# Designing a minibinder for a metallo-beta-lactamase domain protein

The target is a metallo-beta-lactamase domain-containing protein from Alphaproteobacteria.

Target sequence: MGEDGAAAGGKYAKLRRREEEARNMNPTEAPKPGFGLQMKGPEVDGHSGVPETVPMEPLKVCFDRQAGNMTVIPLTDGYLDPGFKFLRDIPDENIQLLLKMGHRDGPPRASVNAYAIRVEGKIYLIDTGSGDTMGPTCGRLFESMKAAGMNPAEVEMIMLTHVHPDHSNGLIDLQTGVRMFPNADILLHEKELAHWFDDGEMARADERARVRYFEMGRRQLQPYIDAGRVRTFTEGEILPGIAAVPCPGHTPGHTAYQIGFGPGAILVWGDTVHVQEVQLPFPDVTVIFDWTPEDARASRRKLIEKVVTEGLTVAGAHLHFPGFGNIARNGAGYRLVQKPELLDM

Starting binder: MSQEEANELLIQVIDEVIEVMKKFKPSDSLKSLIAIVKDKNGNLIKVKVYFLPVAGKLKIVVKLIDENGKENIKFYDKELVKELYEIKKARE

Every structure here, and every gain, loss or lack of change, is computed rather than measured.

## The binder's fourth strand and its neighbours

Problem. The starting binder is the first parent, the design each mutant must beat. Its I73 rests on target M101, F75 on target P281 and N330, and Y76 grazes target A332. What does I73T+F75L+Y76I do?

Solution. The mutant ranks far lower and is discarded. It has no reliable bound pose. Smaller side chains at 73 and 75 may cover the target less well, but the replacements cannot be separated.

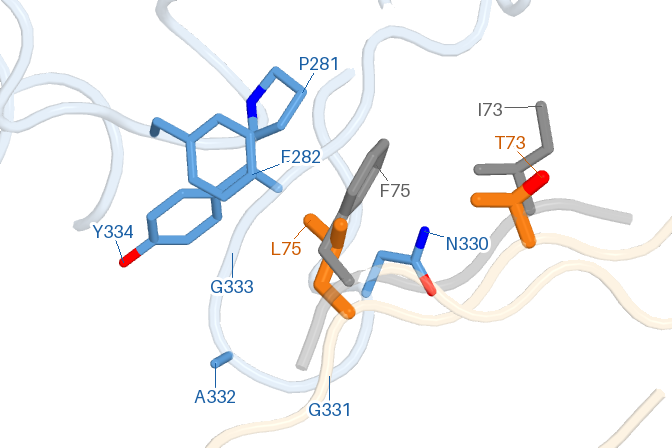
F75L and I73T near target P281, F282 and N330, with old side chains gray, new ones orange and target residues blue. These views use one predicted model apiece and draw its polar contacts as dashes; the text follows the consensus of the predictions, so the two can differ.

Problem. Binder P53 hydrogen-bonds through its backbone to target N94, while F75 lies against target P281 and N330. How does P53A+F75Y fare?

Solution. Computed binding goes up, and this becomes the parent. Both positions keep their contacts. The binder shifts, letting its S29 meet target P91 and hydrogen-bond to E93 and N94. That added anchor may explain the gain, though either replacement could be responsible.

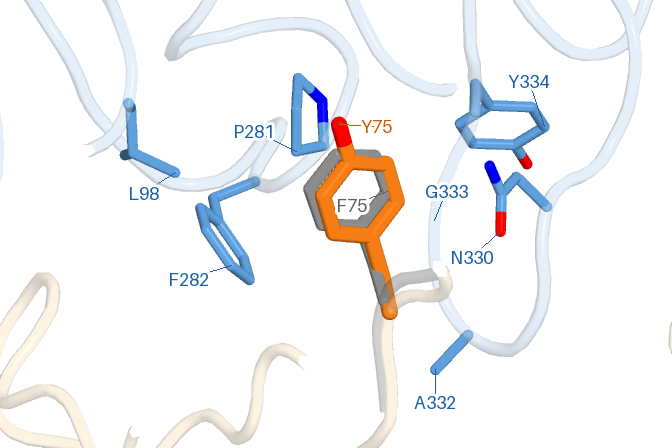
F75Y beside target P281, N330 and G333.

## Around the target's E93–M101 helix

Problem. Binder L30 contacts target E93; S32 and K38 have no lasting partners. What follows from L30M+S32V+K38E?

Solution. The modelled interface improves, and all three are kept. In an adjusted pose, M30 spans target E93, N94 and L97, and binder Y75 reaches target G333. V32 and E38 only skim the target. Flexible methionine plausibly fits along the helix, but its effect is not isolated.

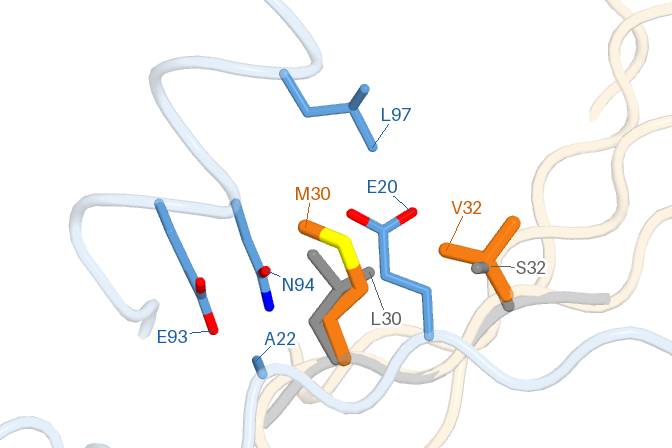
L30M and S32V near target E20, E93, N94 and L97, with the old binder laid onto the new pose.

Problem. Binder D28 brushes target R23, and I34 brushes target L15, R17 and R18. What is the effect of D28F+I34Y?

Solution. This is a far poorer predicted binder, so the parent stays. F28 finds no steady partner, Y34 only grazes target R16, and a shift takes binder M30 off target N94. The rings seem to disturb the fit without adding useful packing.

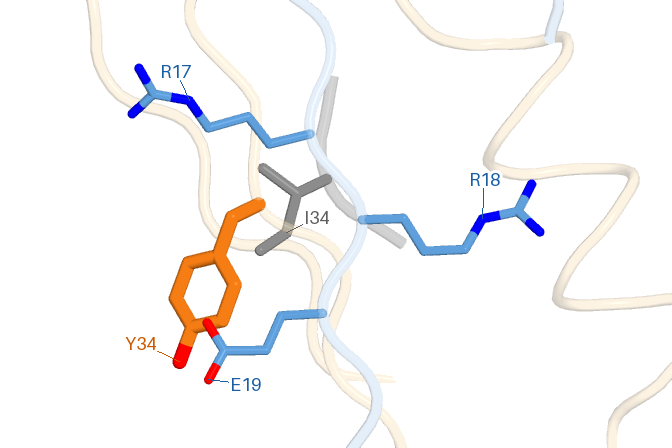
I34Y near target R17, R18 and E19.

Problem. Binder A53 touches target P91, and I73 touches target M101. Where does A53Q+I73Y rank?

Solution. It ranks about level and is not kept. Both new residues preserve those contacts and their backbone hydrogen bonds to target N94 and N330. Binder S29 gains packing against target E93, while binder K63 leaves target M101. Both sites apparently have room for larger side chains.

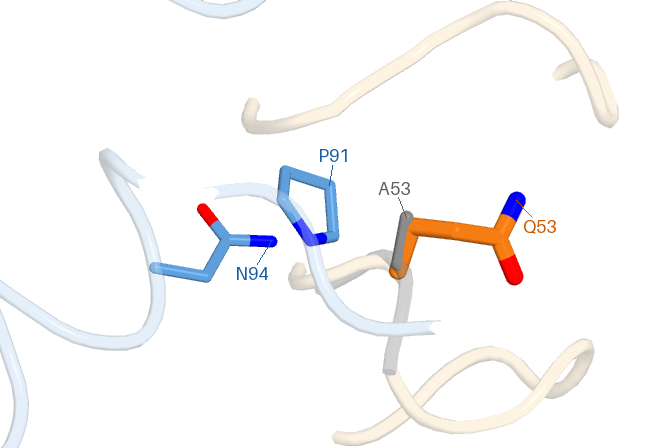
A53Q beside target P91 and N94.

Problem. Binder L52 sits against target N94 and L97, and D28 lightly touches target R23. What does D28S+L52V do?

Solution. It is expected to reduce affinity greatly and is dropped. V52 keeps target N94 but loses L97, and S28 has no steady contact. As the pose moves, binder S29 and A53 leave target P91, and S29 loses its bond to target N94. Valine may be too short here, although both mutants that remove D28 fare badly.

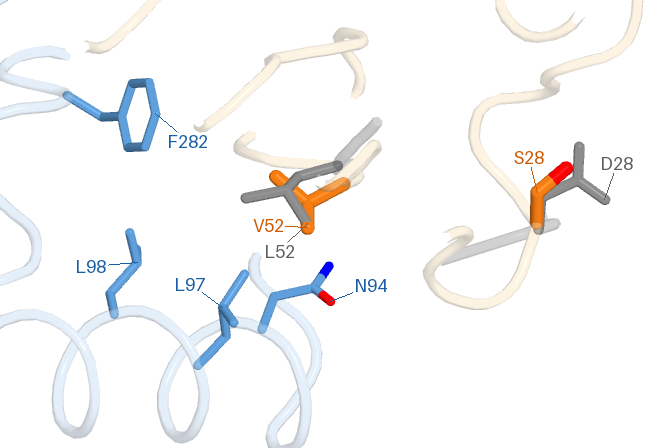
L52V and D28S, with target N94, L97, L98 and F282.

## The binder's loops and strands

Problem. Binder A55 bonds backbone to backbone with target D89, K57 forms a salt bridge with target D284, and S27 has no steady partner. How does S27N+A55G+K57L compare?

Solution. Computed binding goes down sharply, and the parent stands. The pose shifts; G55 keeps the backbone bond, but neither N27 nor L57 engages the target. The lost charge pair and a floppier, glycine-containing loop could both contribute.

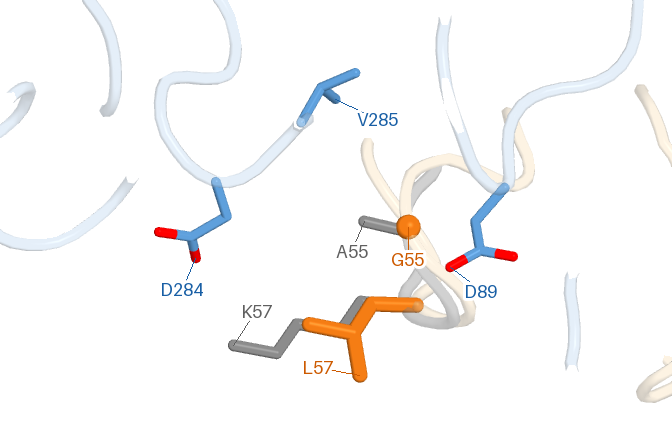
A55G and K57L near target D89, D284 and V285.

Problem. Binder Y75 covers target P281, N330 and G333, while K31 skims target E19 and E20. What happens with K31N+Y75Q?

Solution. The mutant ranks far lower and is set aside. It cannot be placed on the target with confidence. Position 75 probably needs a broad aromatic face, since the leucine mutant behaves similarly, though each carries other replacements.

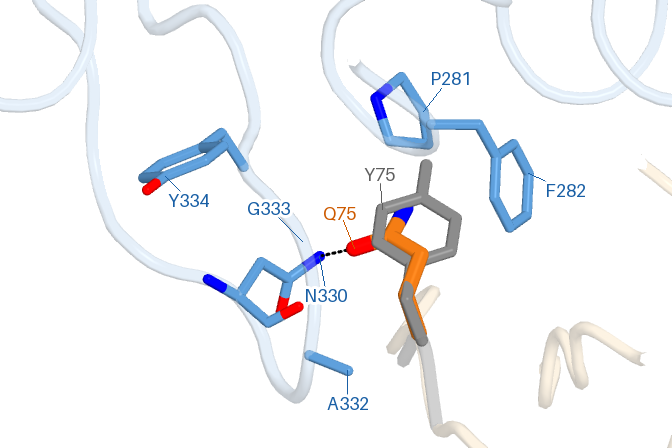
Y75Q beside target P281, N330 and G333.

Problem. Binder V13, in the first helix, has no steady target contact; I34, in the first strand, grazes target L15, R17 and R18. What does V13I+I34P do?

Solution. It is a better predicted binder and becomes the parent. Neither new residue holds on to the target. The pose shifts, with binder S29 packing against target E93 and binder K63 leaving target M101. These contacts do not explain the gain, as the same exchange accompanies the neutral A53Q+I73Y.

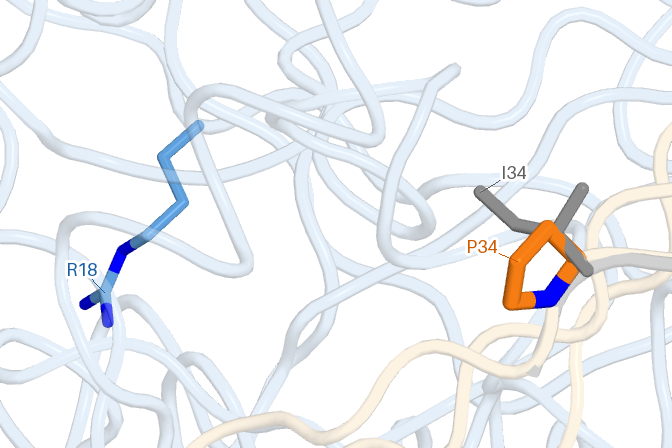
I34P near target R18.

Problem. Binder S29 nestles against target P91 and E93, hydrogen-bonding to E93, and D77 touches target A332. How does S29T+D77Y fare?

Solution. The modelled interface deteriorates greatly, so neither is kept. Y77 still touches target A332, but T29 loses the E93 hydrogen bond. Binder M30 leaves target E93 and N94, and binder Q3 stops packing against target G331. Threonine's extra methyl may misalign the hydroxyl, although Y77 could share the blame.

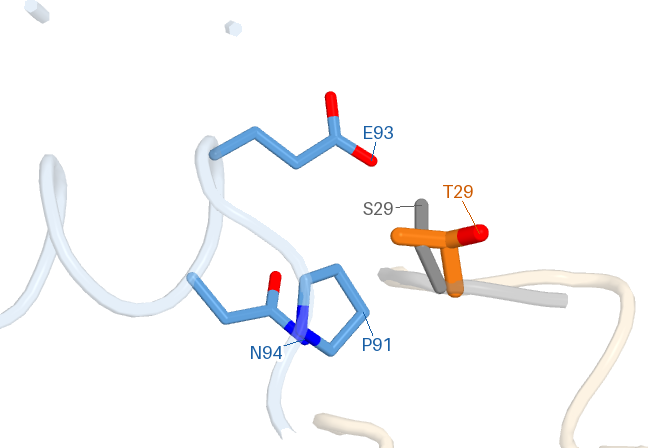
S29T beside target P91, E93 and N94, with the old binder laid onto the new pose.

## Beside the target's D89 and D284 loops

Problem. Binder A53 contacts target P91 and N94, while A55 bonds to target D89 and touches D284. What follows from A53N+A55L?

Solution. Computed binding is about unchanged, and the parent stays. N53 keeps its contacts, and L55 adds packing against target D89 and V285. However, binder K57 loses its salt bridge and binder Q3 its packing against target G331. Gains and losses may cancel.

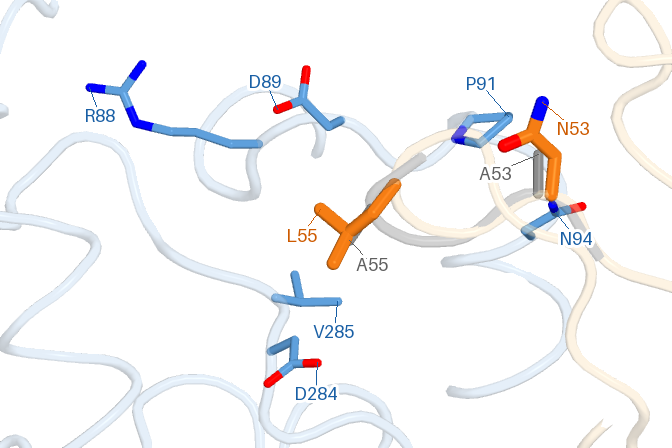
A55L and A53N near target D89, P91, N94, D284 and V285.

Problem. Binder A55 lies by target D89 and D284, and Y76 only brushes target A332. Where does A55L+Y76W rank?

Solution. It ranks far lower and is discarded. L55 makes the same trade as before, W76 still only brushes target A332, and now both binder Q3 and L80 lose packing against target G331. Bulky tryptophan may displace the binder's helices, though A53N might instead have masked a cost of L55 earlier.

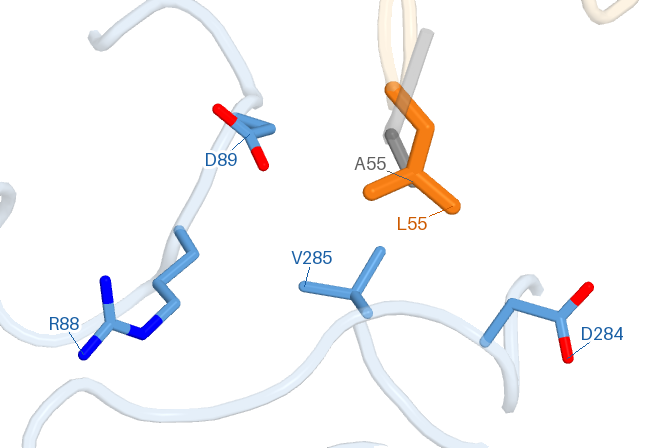
A55L near target D89, D284 and V285.

Problem. Binder V54 fits against target I90 and F282, and Y76 grazes target A332. What does V54F+Y76Q do?

Solution. The mutant is a far poorer predicted binder and is dropped. No dependable pose emerges. Phenylalanine may overfill a hydrophobic site suited to valine, but every mutant replacing Y76 also fares badly, so the cause is uncertain.

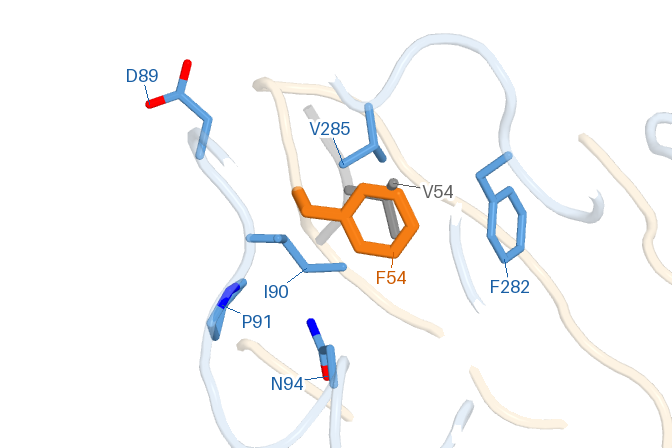
V54F near target I90, F282 and V285.

Problem. Binder A53 rests on target P91, and L80 on target G331. How does A53T+L80S compare?

Solution. Predicted affinity hardly moves, and the parent is retained. T53 keeps its backbone bond to target N94, but both packing contacts disappear, as does the packing of binder Q3 against target G331 and binder A55 against target D284. These contacts appear to matter little.

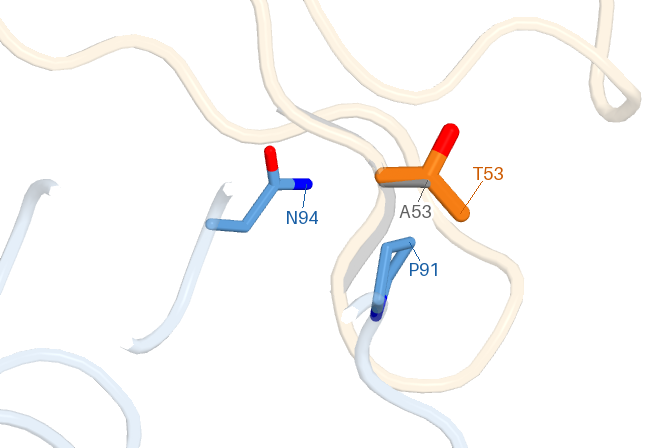
A53T beside target P91 and N94.

Problem. Binder A55 contacts target D89 and D284, while E71 skims target H103. What is the effect of A55I+E71N?

Solution. It is expected to reduce affinity and is not kept. I55 adds packing against target D89 and V285, N71 has no steady partner, and binder K57 loses its salt bridge. Like leucine, isoleucine may crowd the lysine away, although E71N could also contribute.

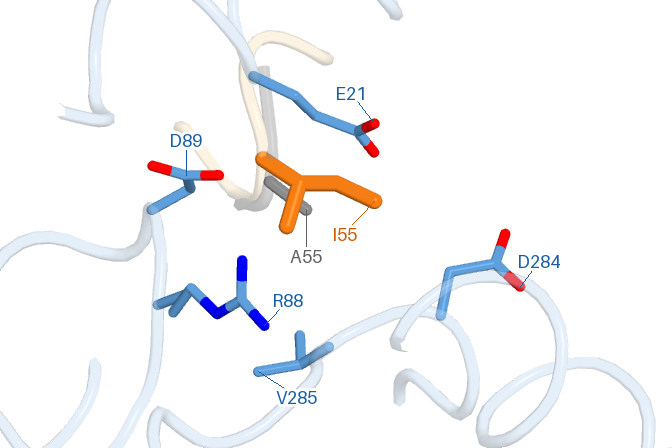
A55I near target D89, D284 and V285, with the old binder laid onto the new pose.

Problem. Binder A53 touches target P91, and I73 lies against target M101. What happens with A53V+I73A?

Solution. Computed binding goes down steeply, leaving the parent in place. Both residues keep their backbone bonds but lose their packing. Binder K63 regains target M101, while binder K57 loses its salt bridge. Since position 53 tolerates several other residues, lost hydrophobic cover at 73 is the likelier cause.

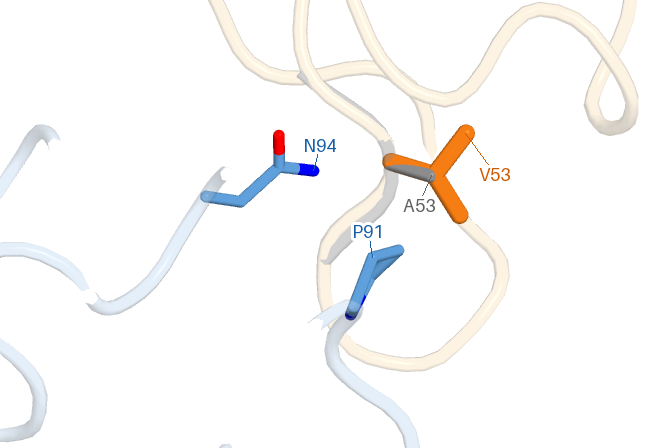
A53V beside target P91 and N94.

## What the target wants

The best design carries V13I+L30M+S32V+I34P+K38E+P53A+F75Y. It ranks far higher than the start, and its interface is predicted with confidence.

Final binder: MSQEEANELLIQIIDEVIEVMKKFKPSDSMKVLPAIVEDKNGNLIKVKVYFLAVAGKLKIVVKLIDENGKENIKYYDKELVKELYEIKKARE

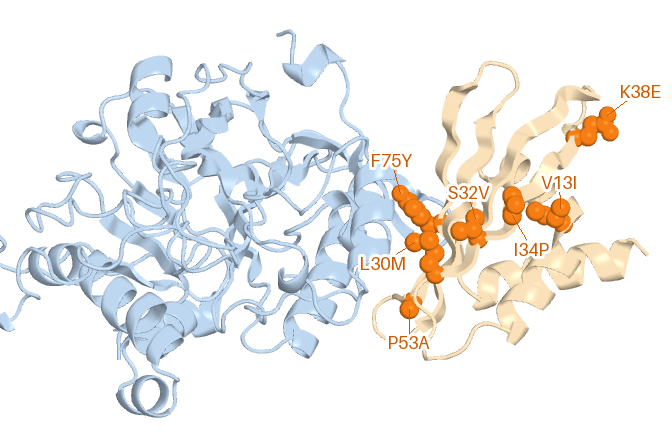
The final complex, with the target pale blue, the binder pale orange and side chains that differ from the start as orange spheres.

The predictions favor a binder whose backbone hydrogen-bonds to target D89, N94, N330 and A332, supported by well-sized side chains. Because replacements come in groups, each preference is an inference.

On the binder, they favor an aromatic ring at 75 against target P281 and N330, and a large side chain at 73 over target M101. Methionine at 30 and leucine at 52 suit the target helix around N94 and L97, and compact valine at 54 suits target I90 and F282. Serine at 29 supplies a hydrogen bond to target E93, while alanine at 55 leaves K57 free to pair with target D284. Binder Y50, K59 and V61 also line the interface but are untested, and position 53 is comparatively tolerant.

The predictions argue against shrinking binder residues 52, 73 or 75, enlarging 29 or 54, and replacing D28 or Y76 merely because they make little contact. Extra bulk at 55 adds contacts without improving computed binding.